# Shaping an antibody against ClpS

A glutamate on one of the target's strands was the most distinctive residue of this site: a negative charge lying among histidine, threonine and leucine side chains. The target was ClpS from Nostocales, an adapter protein for the ATP-dependent Clp protease, and the binder was an antibody Fv. All structures and changes in binding described here were predicted by computation, and none was confirmed by measurement.

The target sequence: MSVETIEKRSTSRQLAPRYRVLLHNDDYNSMEYVVKVLMTTVTSITQPQAVSIMMEAHHNGLALVISCAQEHAEFYCETLTNHGLISTIEPDE

The starting design: VH: QVQLQQSGPELVRPGVSVKISCKGSGYTFTDKNMHWVKQSHAESLEWIGVIFLVRLTTNYNQKFKDKATMTVDISSSTAYLELARLTSEDSAIYYCARQFRAGQGMDYWGQGTLVTVSS VL: DIVMTQTPKFLLVSAGDKVTITCKASQSIYKLLTWYQQKPGQSPKLLIYYASRRYTGVPDRFTGSGYGTDFTFTISTVQAEDLAVYFCQQESRRPVTFGGGTKVEIK

Predicted structure:
Amino acid sequence: MSVETIEKRSTSRQLAPRYRVLLHNDDYNSMEYVVKVLMTTVTSITQPQAVSIMMEAHHNGLALVISCAQEHAEFYCETLTNHGLISTIEPDE
Amino acid sequence: QVQLQQSGPELVRPGVSVKISCKGSGYTFTDKNMHWVKQSHAESLEWIGVIFLVRLTTNYNQKFKDKATMTVDISSSTAYLELARLTSEDSAIYYCARQFRAGQGMDYWGQGTLVTVSS
Amino acid sequence: DIVMTQTPKFLLVSAGDKVTITCKASQSIYKLLTWYQQKPGQSPKLLIYYASRRYTGVPDRFTGSGYGTDFTFTISTVQAEDLAVYFCQQESRRPVTFGGGTKVEIK
């Protein structure tokens, strides 16, 4: 069995797309509220990570929250937006 | 099927208040935020505000803060827009519009409610 | 408030022509730009969201592009039923603001 055959088998099993969940700057919500919503929505995020995400969105207009499977990314994005934050998803290239 | 059904046209005198209703059907009403938009003429759309249904809070365009009050009755899946102390400048078509995704527009709009303030 | 400047205000075109509409934001909105179509007597309809993503059921002739402050909406081969006013809209910051509209007529 050649290396090419093994790589084909591996490659064919890596079909699930990943998506970036983005947080955009907004001027309406307090920093404390943004951090709280991030932590309760994406439970794997620690408080220092949530503060860093919030500060990057504030400073740069945009921050990465998490990269994950599409269904999870859609859930996170929908939950963040339902709580008044501005969030979008993009394919992770 | 998603539908937003608004109350019928209003012809009112200056100084009166009016309350417009918008009943949502075909989706889980509390899953989506609801916007209100004023159209004064064919090329003039103005955002009045949004009701965030999850936390039951509102955010108003400052321009309409003293004119408009947005409320919701979750049990009837109905959003309301009340316009106070009407003047001829308030004559317009008023739309409710469902949030598609935050920052990404409004995918279903009511048919509009024409408000005419006679002078 | 973010001012959305939409040009041109009016287009008179023949069926089959390419229509191009520009929308400029007074400050960066990244990709948080939406395009609507409003036919006479109807409510606005969502065509394009996130600058370039086509809403479900929208024909391929409608496209959007842009990033930051400069956005373009194109109808590649305009058809008679495309007679409408077209609006851009930003939702990067509240209040939400709309462009002044572009009326497209087909001769």

Numbering runs sequentially along each chain, without an antibody numbering scheme. Binder residues carry VH or VL, and residues without a chain label belong to the target.

That glutamate was Glu90. At the start, VL faced it and the neighbouring strand residues His24 and Thr88, and also reached the loop holding Asp27 and Tyr28. VH lay against the helical residues Tyr33, Thr81, Asn82 and His83. A script chose the changes, and each trial was built on the working design, the best one so far.

## Trial 1: VL Tyr30Leu, Tyr50Arg and Ser92Ile

I'd call VL Tyr30Leu, Tyr50Arg and Ser92Ile a heavy loser for predicted binding. Both tyrosines had hydrogen-bonded to Glu90, with VL Tyr30 resting on His24 and Leu62 and VL Tyr50 also bonding to Thr88. VL Ser92 had only grazed Asn25 and Ile86. The variant could not be placed reliably, perhaps because a tyrosine offers a flat ring and a hydroxyl together, which neither replacement does.

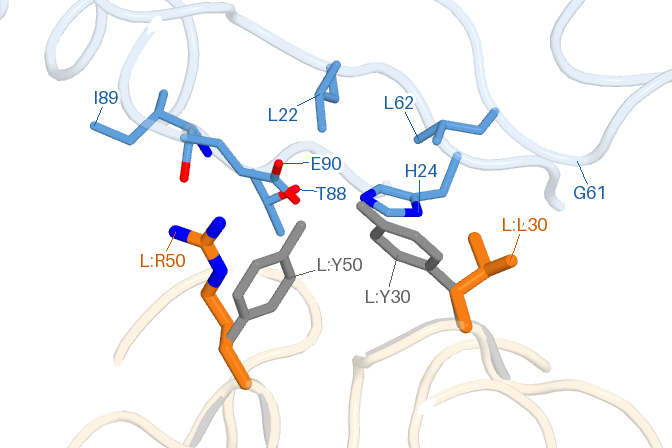
VL Tyr30Leu and Tyr50Arg near His24, Leu62, Thr88 and Glu90, with old side chains gray, new ones orange and target residues blue. Each close-up shows one of several predicted models, with close polar atoms joined by dashes; the discussion ignores those that don't recur across predictions.

## Trial 2: VH Val54Gln, VL Leu32Asp and Arg53Ile

VH Val54Gln with VL Leu32Asp and Arg53Ile sharply decreased the binder's predicted affinity. VH Val54 had leaned on Asn82 and His83, VL Leu32 on His24, and VL Arg53 had hydrogen-bonded to the Ile89 backbone. No dependable complex emerged. Isoleucine's side chain cannot donate that bond, and aspartate probably made a poor substitute for a greasy contact.

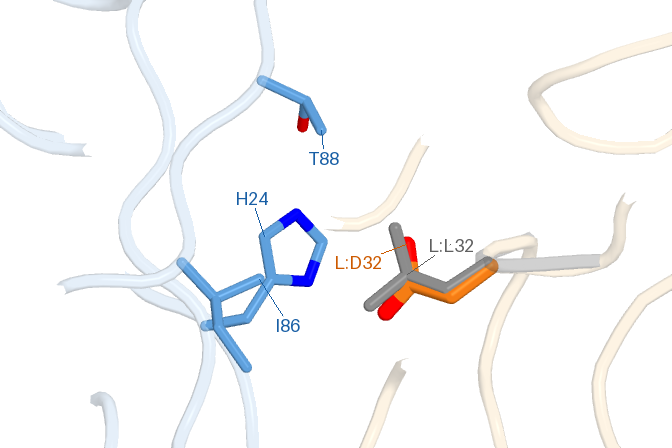
VL Leu32Asp beside His24, Ile86 and Thr88.

## Trial 3: VH Arg55Phe and VL Tyr50His

The calculation placed VH Arg55Phe with VL Tyr50His far below the working design. VH Arg55 had lain against Tyr33, and the variant's position was left uncertain. Histidine is aromatic and polar but shorter than tyrosine, so it may have fallen short of Thr88 and Glu90.

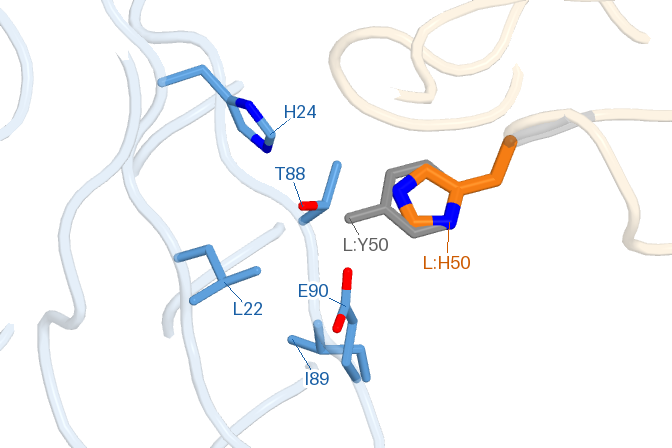
VL Tyr50His near His24, Thr88 and Glu90.

## Trial 4: VH Gln104Phe, VL Glu91Ser and Ser92Phe

I'd call VH Gln104Phe with VL Glu91Ser and Ser92Phe a loser by a wide predicted margin. VH Gln104 had sat against Thr88, while both VL residues skimmed Ile86. With no trustworthy structure, I can only suspect that the new rings crowded the interface.

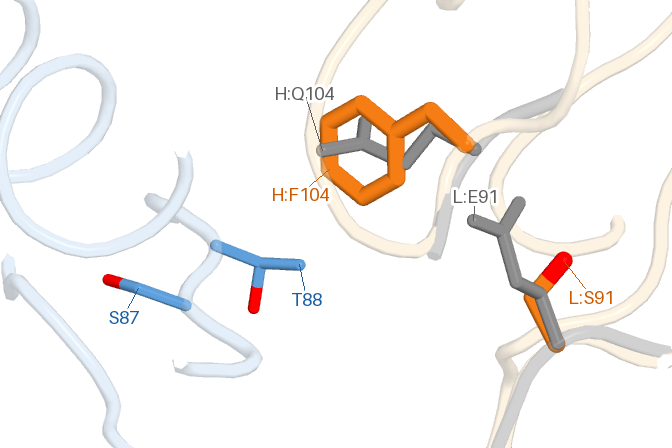
VH Gln104Phe and VL Glu91Ser, with Ser87 and Thr88.

## Trial 5: VH Val54Lys and Gln104Leu

VH Val54Lys and Gln104Leu increased the predicted affinity, and this variant became the working design. VH Leu104 kept the contact with Thr88, whose methyl group plausibly suited a nonpolar partner. VH Lys54 gave up valine's hold on Asn82 and His83 and found no lasting replacement.

Elsewhere, VH Arg101 gained a hydrogen bond to the Ser87 backbone, VL Glu91 gained one to Tyr28, and VL Tyr50 met His24, while VL Arg94 left the Tyr28 ring. Neither change could be credited alone.

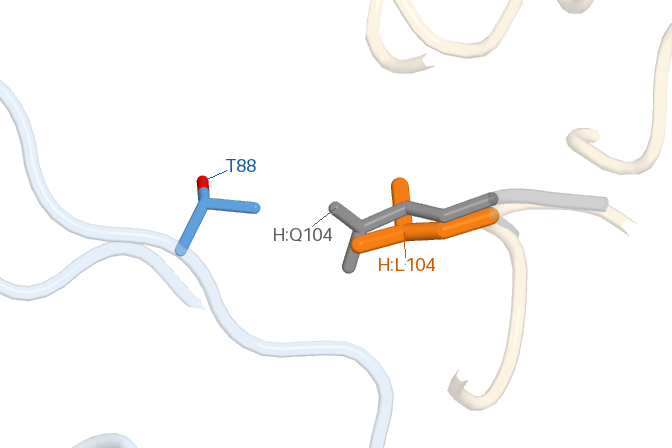
VH Gln104Leu beside Thr88.

## Trial 6: VH Val50Met and VL Tyr50Asn

Modelling put VH Val50Met with VL Tyr50Asn below the working design. VH Met50 lost valine's faint contact with Tyr28. VL Asn50 merely brushed Thr88, where tyrosine had spanned His24, Thr88 and Glu90. The binder moved, and VL Tyr30 and Lys31 lost their hydrogen bond and salt bridge to Glu90. New VH hydrogen bonds to Thr81 apparently did not compensate.

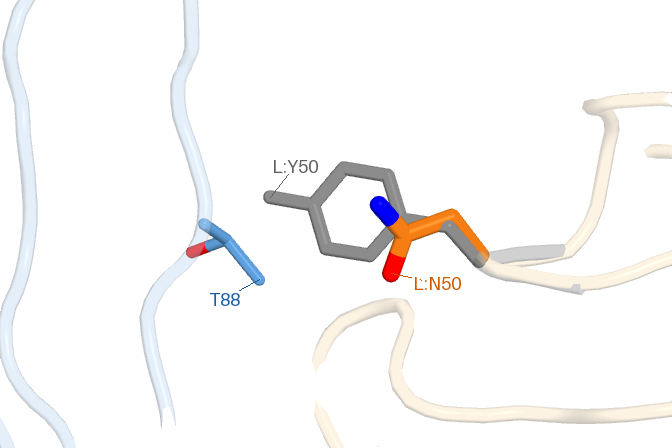
VL Tyr50Asn beside Thr88.

## Trial 7: VH Arg55Lys, Ala102Arg and Leu104Pro

I'd call VH Arg55Lys, Ala102Arg and Leu104Pro a severe loser in the predictions. The original residues had by now lain against Tyr33, Ile86 and Thr88, respectively, and the variant had no credible placement. Arginine may have been too large for alanine's space, and proline may have bent the third VH loop unfavorably.

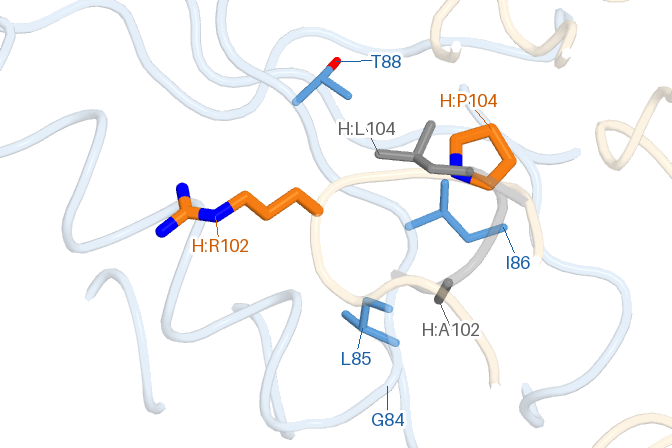
VH Ala102Arg and Leu104Pro near Gly84, Ile86 and Thr88.

## Trial 8: VH Ala102Trp, Gly103Ile and VL Arg93Lys

VH Ala102Trp and Gly103Ile with VL Arg93Lys greatly lowered the expected affinity. Both small VH residues had been close to Ile86, so added bulk was a likely problem. VL Arg93 had touched Asn25, salt-bridged Asp27 and hydrogen-bonded to the His58 backbone. Lysine keeps the charge but lacks arginine's broad bonding group. The model was too uncertain to separate these effects.

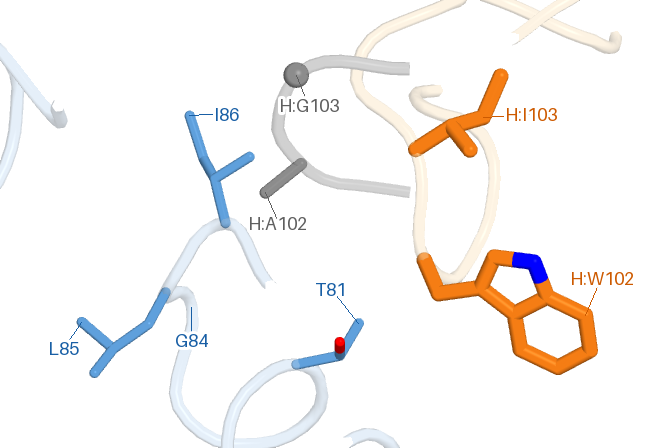
VH Ala102Trp and Gly103Ile near Thr81, Gly84 and Ile86.

## Trial 9: VH Arg101Asn, VL Arg53Lys and Arg93Gly

The prediction for VH Arg101Asn with VL Arg53Lys and Arg93Gly fell far below the working design, without a clear binding arrangement. The arginines had bonded to the backbones of Ser87, Ile89 and His58, respectively. Shorter side chains may not have reached them, and glycine could not pair with Asp27.

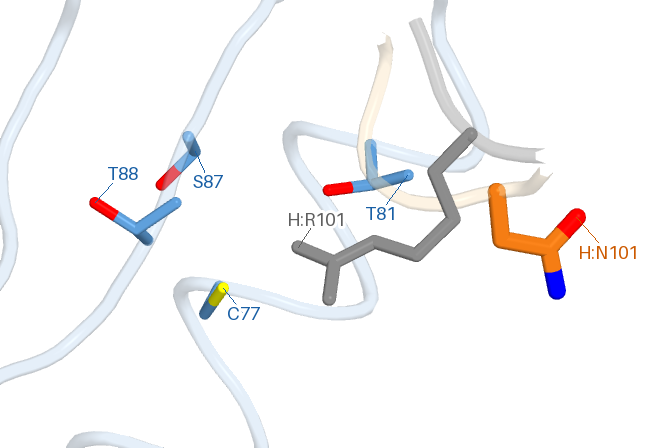
VH Arg101Asn near Thr81, Ser87 and Thr88.

## Trial 10: VL Ser92Glu and Arg94Ser

I'd call VL Ser92Glu with Arg94Ser a big loser for modelled binding. The backbone of VL Ser92 had bonded to Asn25, and VL Arg94 had held Asp27 through both backbone and side chain. No convincing complex formed. Adding a negative charge and removing a positive one near an aspartate was plausibly unfavorable.

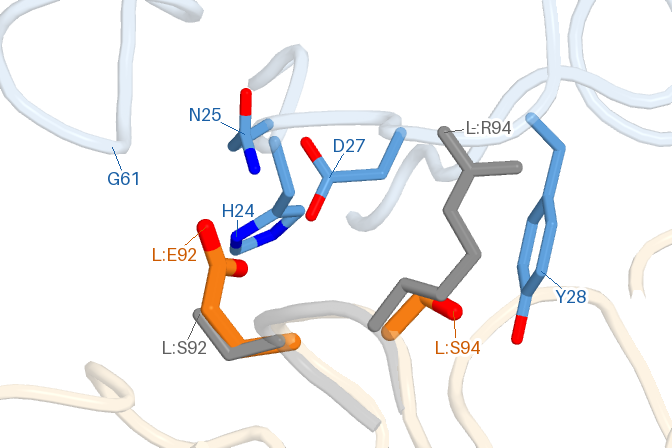
VL Ser92Glu and Arg94Ser near Asn25, Asp27 and Tyr28.

## Trial 11: VH Val50Thr, Leu104Gly and VL Arg94Val

VH Val50Thr and Leu104Gly with VL Arg94Val cut the predicted affinity steeply and left the docking unresolved. VH Val50 had hardly met Tyr28, so I suspect the other changes more. Glycine left no side chain to cover Thr88, and valine could not repeat arginine's side-chain bond to the Asp27 backbone.

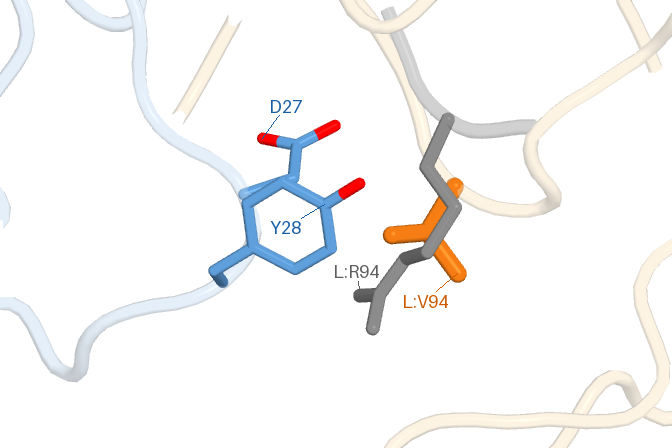
VL Arg94Val beside Asp27 and Tyr28.

## Trial 12: VH Phe52Leu, VL Arg93Ile and Arg94Lys

The calculation ranked VH Phe52Leu with VL Arg93Ile and Arg94Lys below the working design. VH Leu52 preserved phenylalanine's contact with Tyr28. VL Ile93 lost the salt bridge and had no stable partner, while VL Lys94 moved from Asp27 onto Tyr28. The bonds from VL Glu91 to Tyr28 and VL Ser92 to Asn25 also went. Loosening this polar network probably explained the decline.

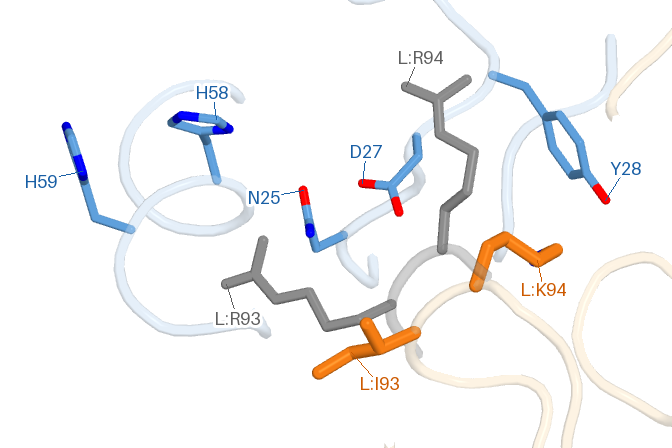
VL Arg93Ile and Arg94Lys near Asn25, Asp27, Tyr28 and His58.

## Trial 13: VL Tyr30Trp and Tyr50Ala

I'd call VL Tyr30Trp with Tyr50Ala a major predicted loser. Both hydroxyls that had bonded to Glu90 were gone, and the variant could not be positioned with any certainty. Tryptophan has a donor, but in a different place, and alanine was presumably too small to cover Thr88.

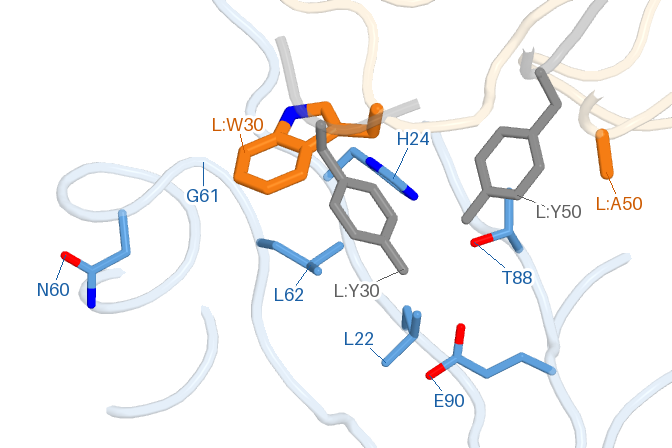
VL Tyr30Trp and Tyr50Ala near His24, Leu62, Thr88 and Glu90.

## Trial 14: VH Phe52Ile and Ala102Gly

VH Phe52Ile and Ala102Gly raised the computed affinity, and both were carried forward. VH Ile52 lay on His83 and Gly84, whereas phenylalanine had touched Tyr28. VH Gly102 gave up alanine's contact with Ile86 and passed lightly over Thr81, Ser87 and Thr88.

The binder settled differently, bringing in the first VH loop. The VH Asp31 backbone bonded to Asn82, VH Lys32 salt-bridged Glu78, and VH Asn33 bonded to the Thr81 backbone. The contacts gained in trial 5 disappeared. I infer that the smaller side chains together let VH approach the helix.

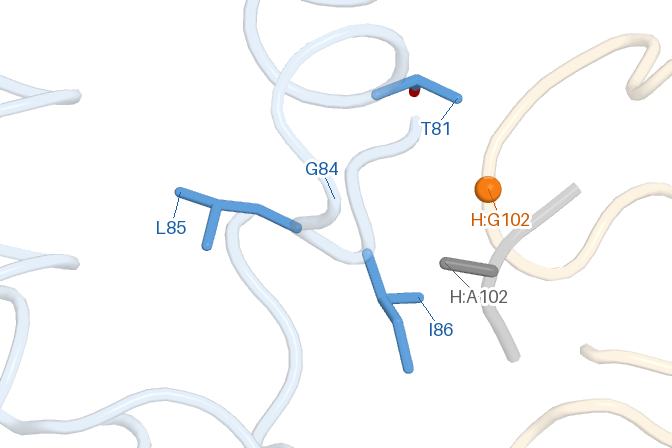
VH Ala102Gly near Thr81, Gly84 and Ile86.

## Trial 15: VH Asp31Gly, Lys32Leu and Arg55His

Modelling placed VH Asp31Gly, Lys32Leu and Arg55His far below the working design and gave no reliable structure. Leucine could not keep the Glu78 salt bridge, and histidine may have been a poor match for arginine's reach along Tyr33. Glycine could in principle retain the backbone bond to Asn82, though it may have loosened the loop.

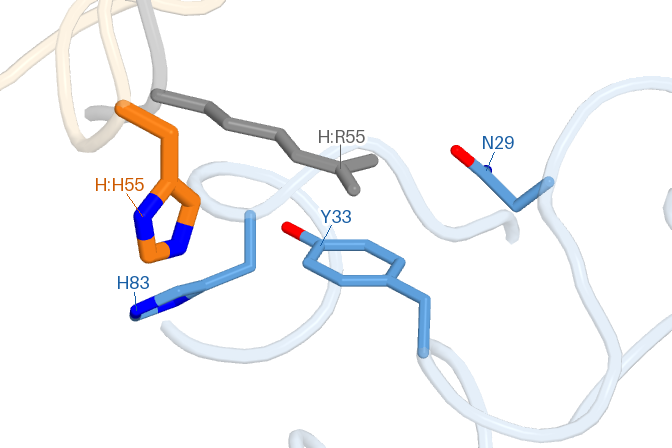
VH Arg55His near Asn29, Tyr33 and His83.

## Trial 16: VH Thr57Asp, Arg101His and VL Val96Met

I'd call VH Thr57Asp and Arg101His with VL Val96Met a predicted winner, and all three joined the working design. VH Arg101 had lacked a consistent partner since trial 14, whereas histidine rested against Glu78. The other two positions made no persistent target contact before or after. The histidine contact may have helped, but the contacts could not explain any contribution from the others.

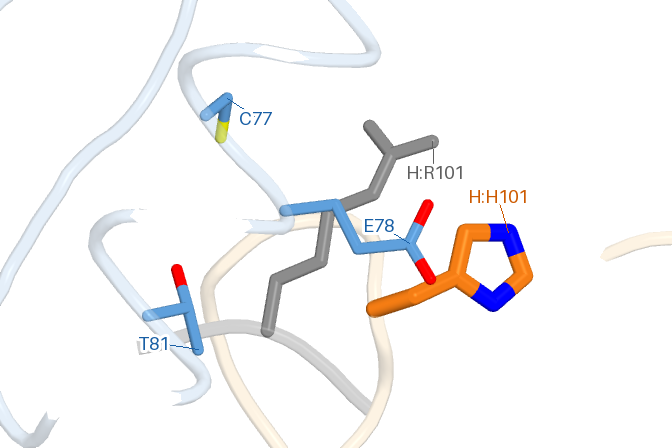
VH Arg101His near Cys77, Glu78 and Thr81.

## Trial 17: VL Leu32Ala and Ser92Ala

VL Leu32Ala and Ser92Ala strongly reduced the expected affinity. VL Ala32 only grazed His24, where leucine had fitted against it, and VL Ala92 remained as marginal as serine. VL Tyr30 and Lys31 lost their bonds to Glu90, and VL Tyr50 lost its bond to Thr88, despite new contacts elsewhere with Asn29, Gly84 and Ile89. The leucine may have braced its polar neighbours in place.

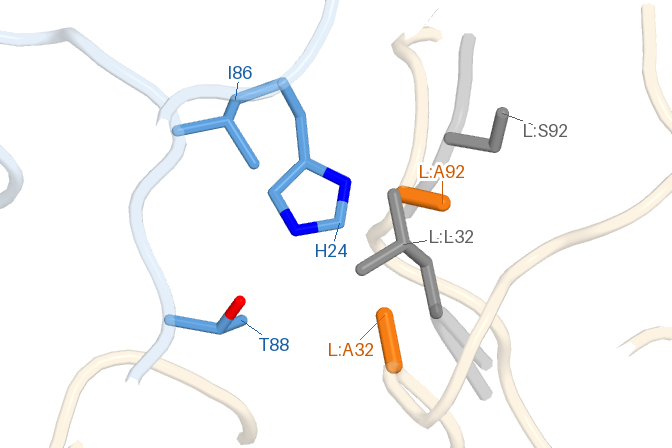
VL Leu32Ala and Ser92Ala near His24, Ile86 and Thr88.

## The final design

The best design came from trial 16. It carried VH Phe52Ile, Val54Lys, Thr57Asp, Arg101His, Ala102Gly and Gln104Leu, plus VL Val96Met. It was predicted to bind far better than the start, with a confidently modelled interface.

Its sequence: VH: QVQLQQSGPELVRPGVSVKISCKGSGYTFTDKNMHWVKQSHAESLEWIGVIILKRLDTNYNQKFKDKATMTVDISSSTAYLELARLTSEDSAIYYCARQFHGGLGMDYWGQGTLVTVSS VL: DIVMTQTPKFLLVSAGDKVTITCKASQSIYKLLTWYQQKPGQSPKLLIYYASRRYTGVPDRFTGSGYGTDFTFTISTVQAEDLAVYFCQQESRRPMTFGGGTKVEIK

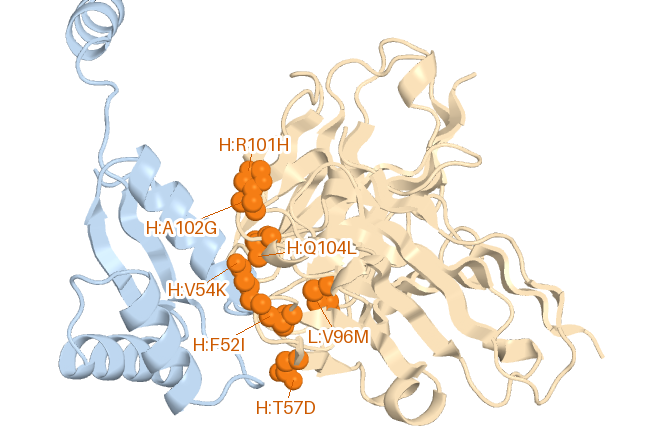
The whole final complex, with the target pale blue, the binder pale orange and side chains that differ from the start as orange spheres.

## What this target wants

Every trial combined changes, so these preferences are inferences. On the strands, the predictions favored tyrosines at VL 30 and 50 and lysine at VL 31 around Glu90. They also favored leucine at VL 32 against His24 and at VH 104 against Thr88, and arginines at VL 53 for the Ile89 backbone and VL 93 for Asp27.

On the helical side, they favored VH Lys32 and His101 at Glu78, VH Asp31 and Asn33 bonding to Asn82 and Thr81, and VH Arg55 along Tyr33. VH Ile52 covered His83 and Gly84, and VH Lys54 ended up against Asn82 and His83.

The predictions argued against bulk at VH 102 and 103, replacing VL Ser92, removing positive charge near Asp27 or Glu78, and giving up either tyrosine at Glu90.